User: The target is a phosphoribosyltransferase domain-containing protein from the Parcubacteria group, and the binder is a nanobody.

Target: MNEIVHTPNGTVEIYSWKEFQSDMYEKMLPALESIHAIQPFTSVWGPPRGGLFAAGIISYWFDIALYIHPKTNEESMLVVDDIADTGKTLSRFLPLEKRRYTIATLFYHRQSSVVPTIWLREKTTDWIKFPWERKMTPD

Starting nanobody: EVQLVESGGGQVETGGSLRLSCQASGSISSGQINAWFRQRPGKEREFVATIELEGDEKTYGSSVKGRFTISRDNAKSTVYLQMNSLKPEDTAVYYCYAFDPGDFSWGQGTQVTVSS

Predicted complex (target, then binder):
Amino acid sequence: MNEIVHTPNGTVEIYSWKEFQSDMYEKMLPALESIHAIQPFTSVWGPPRGGLFAAGIISYWFDIALYIHPKTNEESMLVVDDIADTGKTLSRFLPLEKRRYTIATLFYHRQSSVVPTIWLREKTTDWIKFPWERKMTPD
Amino acid sequence: EVQLVESGGGQVETGGSLRLSCQASGSISSGQINAWFRQRPGKEREFVATIELEGDEKTYGSSVKGRFTISRDNAKSTVYLQMNSLKPEDTAVYYCYAFDPGDFSWGQGTQVTVSS
Repeated sequence: MNEIVHTPNGTVEIYSWKEFQSDMYEKMLPALESIHAIQPFTSVWGPPRGGLFAAGIISYWFDIALYIHPKTNEESMLVVDDIADTGKTLSRFLPLEKRRYTIATLFYHRQSSVVPTIWLREKTTDWIKFPWERKMTPD
Repeated sequence: EVQLVESGGGQVETGGSLRLSCQASGSISSGQINAWFRQRPGKEREFVATIELEGDEKTYGSSVKGRFTISRDNAKSTVYLQMNSLKPEDTAVYYCYAFDPGDFSWGQGTQVTVSS
């Protein structure tokens, strides 16, 4: 259960390393294994910086290439991010008529213009502090 | 929140058959994917089979392909794993897994033991 912290700038949900590890091993990776069996991934990209943490784990788990720069013409590339908040970063991977990317995120804000294929937790109005972030908010 | 309960495990001789059941105790979305995983003694958990509810598409791990069949009964909210031609290396705890966005569930596991 994630901790909620009240600050002068609003409420912050703390997403810990323990929660991240549990989410990856108990939810994200089994879901991706199931999808991979249907439509194999050959590579993974996570928008830097926040996307790199999940992408790195996935790269090792499936023994697939970790891209630093995305390839928008490679449908077997898994796209993974920490959060689908506005959807701007992820919108360039929305399905075209012949292209189908799997997009996976830890958090999903329902106002996002992109609905990921997989998302683990719904973001509310609270700011999410990810475990790799030093600051409570991005100020 | 969907709860999953596996049943049908037990002991069987090499070459035998068992049918595992995974019953859901809540609403199942039409886009849900169901899967079976197993954990053999001293081994990491591994993928066994999956079924995509919308397309009824089925895929199997290489070690069980041709011997195991995944299926479902939507009226009973149940997913099955038919295991034929069982081998001692199929001895494991078998887990049912179900997911769609925002909703992930594991069963508690059912033991399958294949004797030589």

Where do they meet?

Advisor: The site spans helical target residues between Y25 and I38, plus the T117 to L120 loop. Numbering is sequential along each chain, with no antibody scheme. All structures and outcomes here are computed, with nothing measured in a lab. Each variant is compared with the parent, the best design so far.

User: Binder E57 grazes target I38, and P101 in CDR3 rests on target W119. Is E57->F + P101->W worse at binding than the parent?

Advisor: Yes, it is predicted to be worse. F57 finds no steady partner and W101 only brushes W119, so the added bulk seems to buy little.

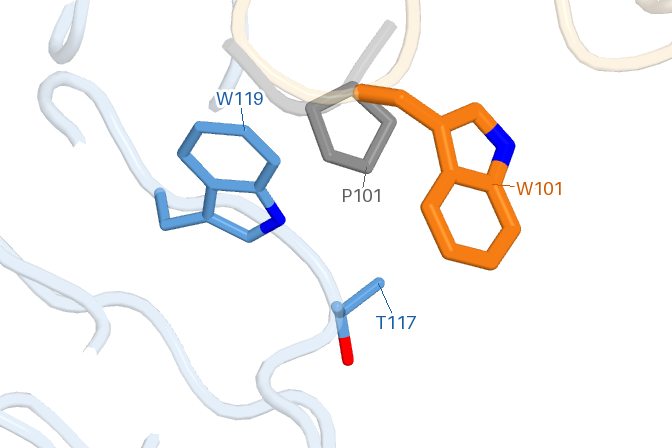
P101->W near target T117 and W119, with the old side chain gray, the new one orange and target residues blue. In every panel, a dashed line is a polar contact in that particular model; the text follows the consensus of the predictions, so the two can differ.

User: In CDR3, Y97 hydrogen-bonds to the backbone of target K27 and A31 and lies against P30 and A31. F99 covers target A31, S34 and I35. Does Y97->R + F99->D lose affinity?

Advisor: Yes, a large loss is predicted, with no reliable placement of the binder. Charges probably suit this largely nonpolar patch poorly, though either substitution could be responsible.

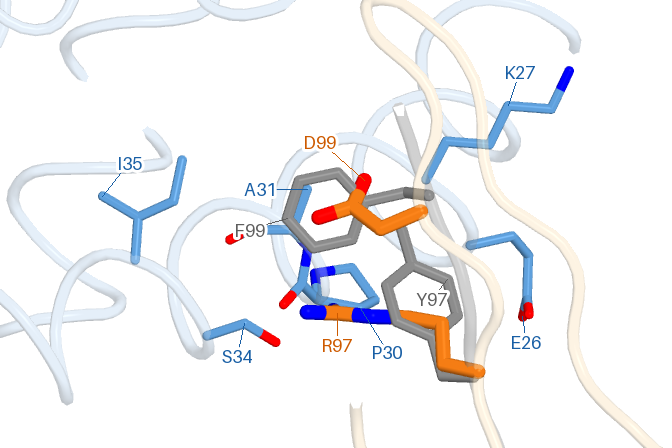
Y97->R + F99->D overlaid on the parent's pose, near target K27, P30, A31 and I35.

User: I'm thinking about T59->W in CDR2, where threonine touches target A37. Worth it?

Advisor: Probably not; binding is predicted to fall. W59 reaches both A37 and I38, but binder T50 loses target I38 and F99 loses target S34. The big ring may displace its neighbors.

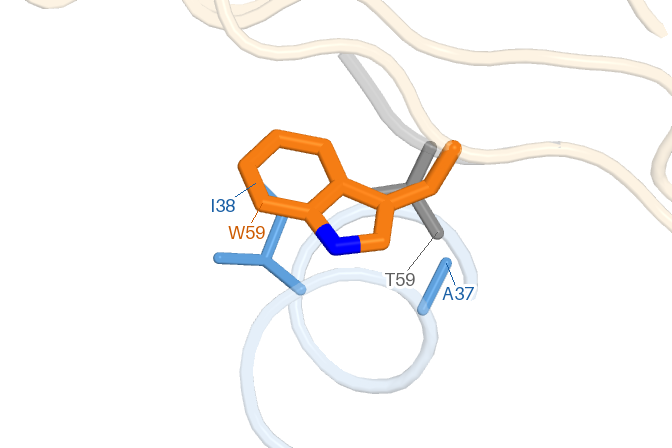
T59->W beside target A37 and I38.

User: Identify the impact of F99->V + P101->V, which replaces contacts with the target helix and W119.

Advisor: Predicted binding strength drops sharply, and no convincing pose emerges. Valine may be too short at 99, but the pair leaves that unproven.

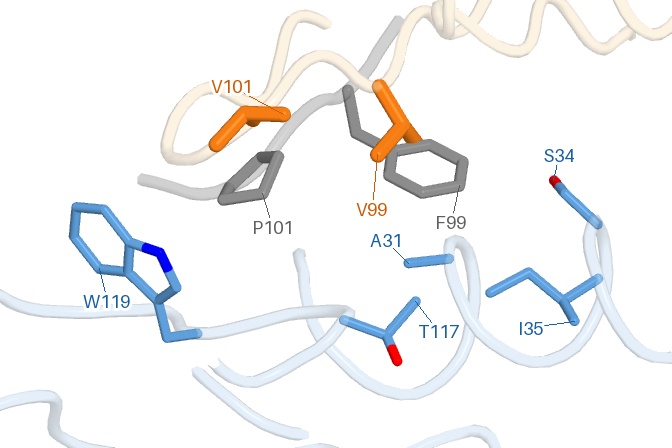
F99->V + P101->V with target A31, S34, I35 and W119.

User: Does T59->S + P101->N, at the contacts with target A37 and W119, compromise recognition?

Advisor: No, predicted recognition improves, and this becomes the parent. S59 hydrogen-bonds to the target's A37 backbone and touches I38. N101 bonds to the backbone of target T117 and W119 and sits against I118 and W119.

Nearby, binder T50 gains a hydrogen bond to target S34 and binder I33 meets target I35, while F99 lets go of S34 and I35. Small polar side chains plausibly suit the exposed backbone, though neither substitution can be credited alone.

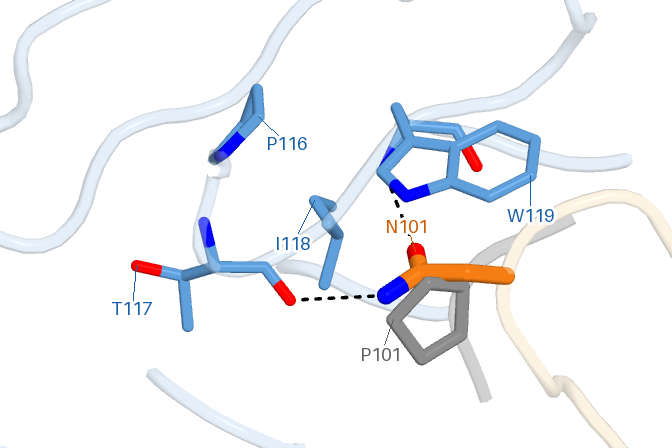
P101->N beside target P116, T117, I118 and W119.

User: I33 in CDR1 now touches target I35, and Y97 still grips the helix. Is I33->D + Y97->N worse at binding than the parent?

Advisor: Yes, far worse in the prediction, with no dependable pose. Both substitutions remove nonpolar surface, and asparagine probably cannot match tyrosine's reach.

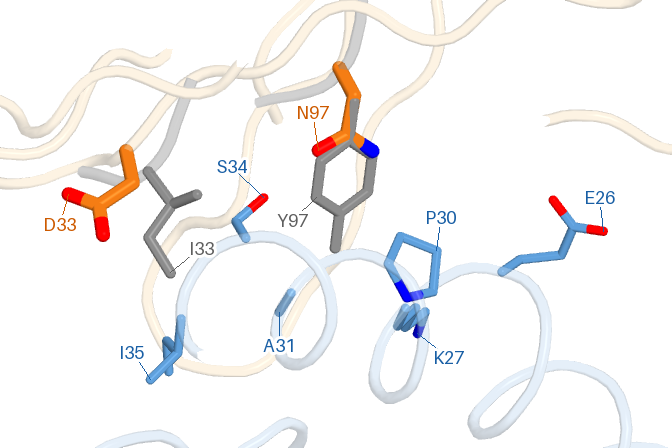
I33->D + Y97->N overlaid on the parent's pose, near target K27, P30, A31 and I35.

User: T50 in CDR2 bonds to target S34 and touches I38. Does T50->F + Y97->K, which also removes the tyrosine from the helix, lose affinity?

Advisor: Yes, predicted affinity falls steeply, and the binder's position is uncertain. Lysine offers no flat ring for target P30, and phenylalanine no hydroxyl for S34.

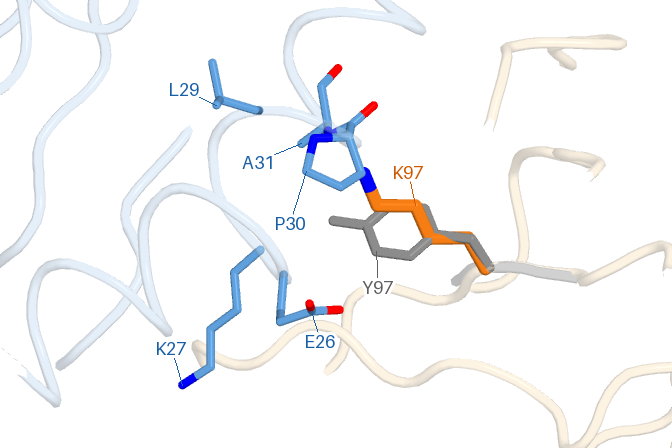
Y97->K overlaid on the parent's pose, near target K27, P30 and A31.

User: What about T50->F alone, at that same S34 and I38 contact? Worth it?

Advisor: Probably not; weaker binding is predicted. F50 still touches both residues, but the hydrogen bond goes, as does binder I33's contact with target I35. The loss is milder than with the pair, suggesting that Y97->K adds damage of its own.

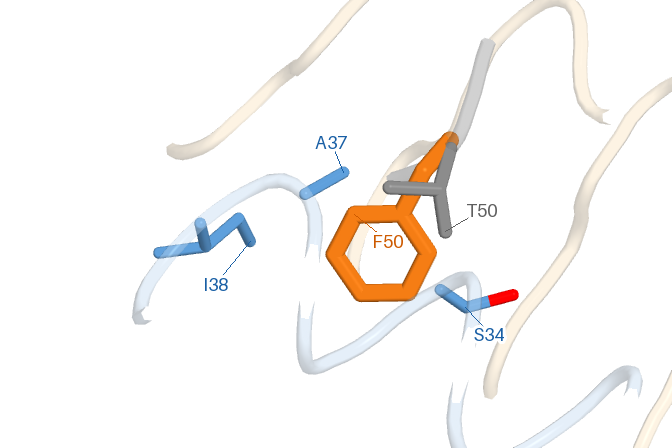
T50->F beside target S34, A37 and I38.

User: In this parent, F99 touches target A31, I118 and L120, and F104 in CDR3 touches target E26 and K27. Identify the impact of F99->L + F104->Y.

Advisor: Predicted binding strength is about the same, so the parent stays. L99 keeps A31 and I118, and Y104 keeps K27, though T50's bond to target S34 disappears. A sizable nonpolar side chain appears sufficient at 99, even without a ring.

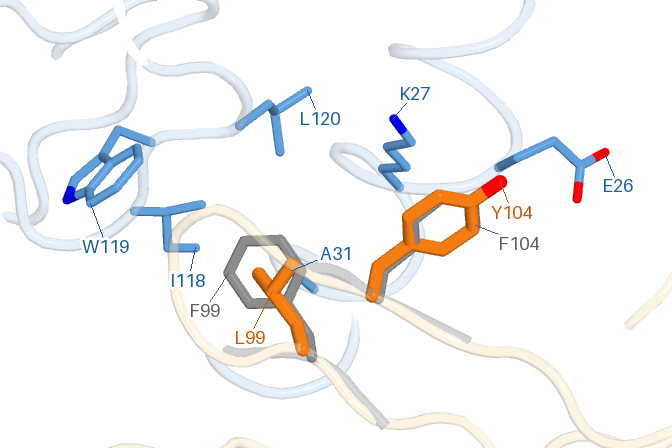
F99->L + F104->Y with target E26, K27, A31, I118 and L120.

User: G102 in CDR3 makes a backbone-to-backbone hydrogen bond with target W119. Does G102->I compromise recognition?

Advisor: Yes, it is predicted to. I102 leans on W119 but loses the bond, and although N101 picks up a similar one, T50's bond to target S34 goes too. Glycine may permit a loop shape that branched isoleucine resists.

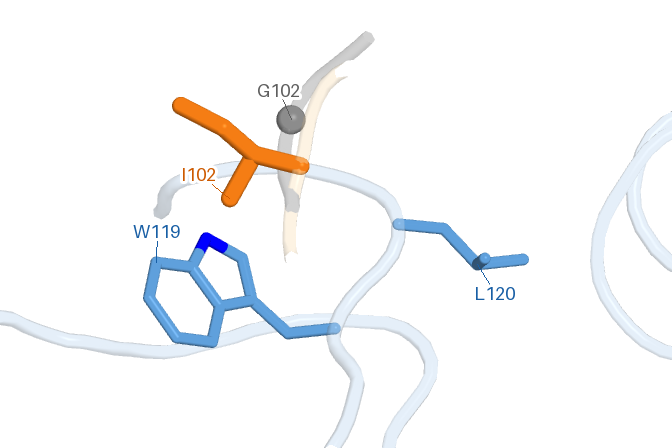
G102->I beside target W119 and L120.

User: Binder I33 touches target I35, and F99 bridges the target's helix and loop. Is I33->A + F99->G worse at binding than the parent?

Advisor: Yes, much worse by prediction, with no trustworthy pose. Shrinking both side chains likely leaves a hydrophobic gap.

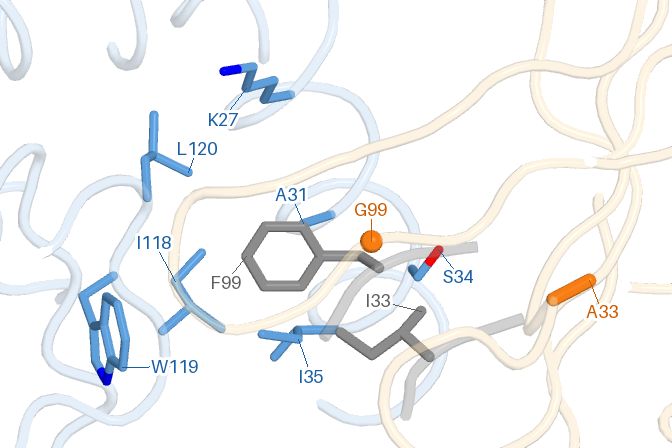
I33->A + F99->G overlaid on the parent's pose, near target A31, I35, I118 and L120.

User: Does Y97->D alone, at the contact with target K27, P30 and A31, lose affinity?

Advisor: Yes, the predicted loss is large, and no reliable pose remains. This isolates position 97. A short carboxylate presumably can neither cover P30 nor donate a hydrogen bond to a backbone carbonyl.

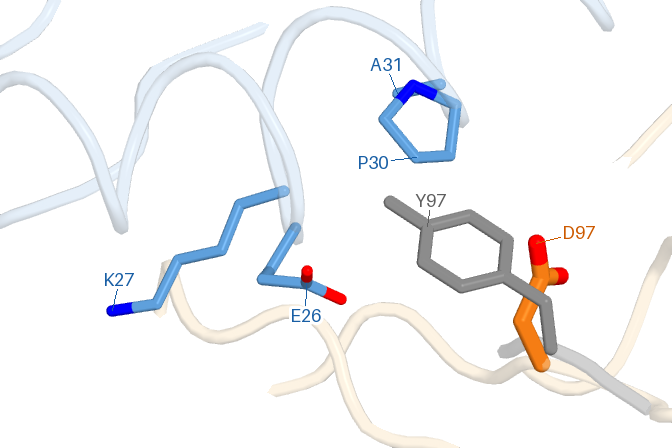
Y97->D overlaid on the parent's pose, near target E26, K27, P30 and A31.

User: I'm considering S59->D + Y97->L, where both old residues bond to the target's helix backbone. Worth it?

Advisor: Probably not; binding is predicted to fall a long way. D59 merely touches target A37 and L97 only P30, with their hydrogen bonds gone. Framework R45 and W106 also lose bonds to target Y25 and E26, respectively. Hydrophobicity alone may be insufficient at 97, although D59 could share the blame.

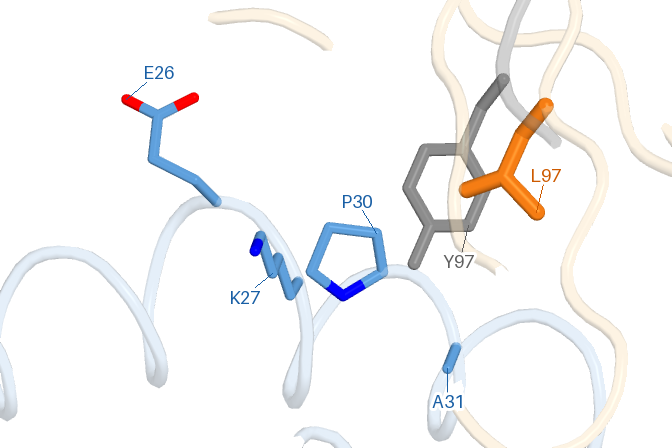
Y97->L beside target E26, K27, P30 and A31.

User: D103 in CDR3 has no lasting target contact. Identify the impact of D103->R.

Advisor: Predicted binding strength is essentially unaffected, and the parent stays. Arginine finds no steady partner either, which probably explains why reversing the charge matters so little.

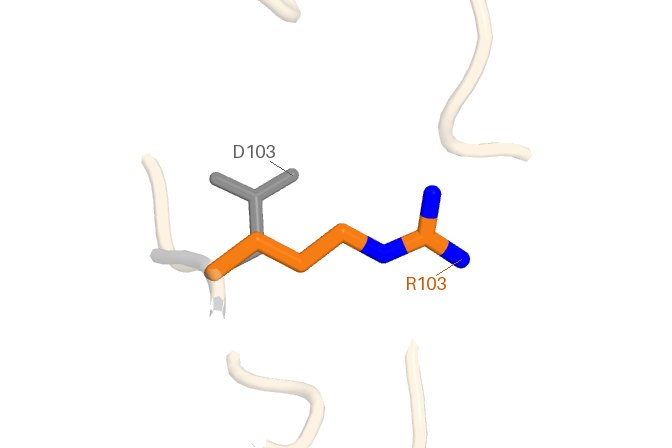
D103->R, with no target residue close enough to draw.

User: E52 in CDR2 only skims target I38. Does E52->L compromise recognition?

Advisor: No, recognition is predicted to improve, making this the new parent. L52 settles against I38, and a nonpolar side chain is likely a better neighbor for isoleucine than a carboxylate.

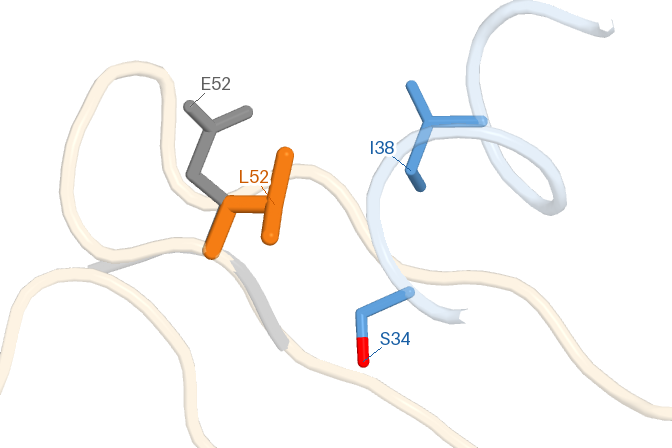
E52->L beside target S34 and I38.

User: Binder E57 now touches target I38, and F104 touches target K27. Is E57->D + F104->A worse at binding than the parent?

Advisor: No, it is predicted to be better, and it is kept. D57 still touches I38 and A104 still touches K27, so the contacts do not explain the gain.

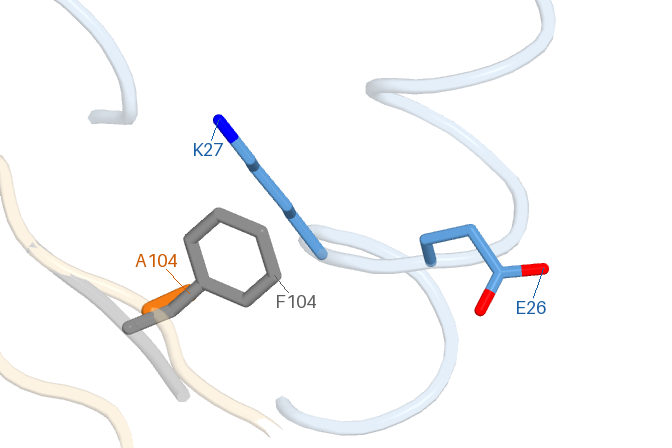
F104->A beside target E26 and K27.

User: Which design is best overall, and what does this target want?

Advisor: The best carries E52->L + E57->D + T59->S + P101->N + F104->A. It is predicted to bind far better than the start, with a confidently modelled interface.

Final nanobody: EVQLVESGGGQVETGGSLRLSCQASGSISSGQINAWFRQRPGKEREFVATILLEGDDKSYGSSVKGRFTISRDNAKSTVYLQMNSLKPEDTAVYYCYAFDNGDASWGQGTQVTVSS

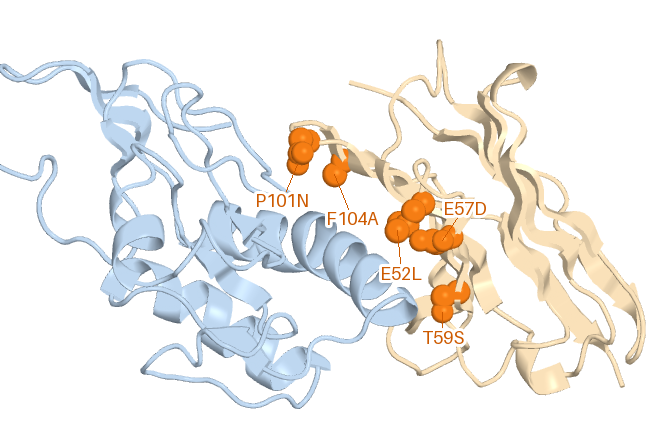
The final complex, with the target pale blue, the binder pale orange and side chains that differ from the start as orange spheres.

Advisor: The predictions favor keeping binder Y97, whose ring and hydroxyl serve target K27, P30 and A31, and a sizable hydrophobic residue at 99 between helix and loop. Around target S34, A37 and I38, they favor hydroxyl-bearing T50 and S59, with nonpolar L52. Along the target's W119 loop, they favor N101 and G102 for backbone hydrogen bonds.

Binder I33 and framework F37 and F47 add packing on the helix, while R45, with its salt bridge to target E26, and W106 hold the helix's early end. Position 103 tolerates either charge, and 104 needs no ring. The predictions argue against replacing Y97, bulky residues at 50, 59 or 102, and, less certainly, small or charged residues at 99.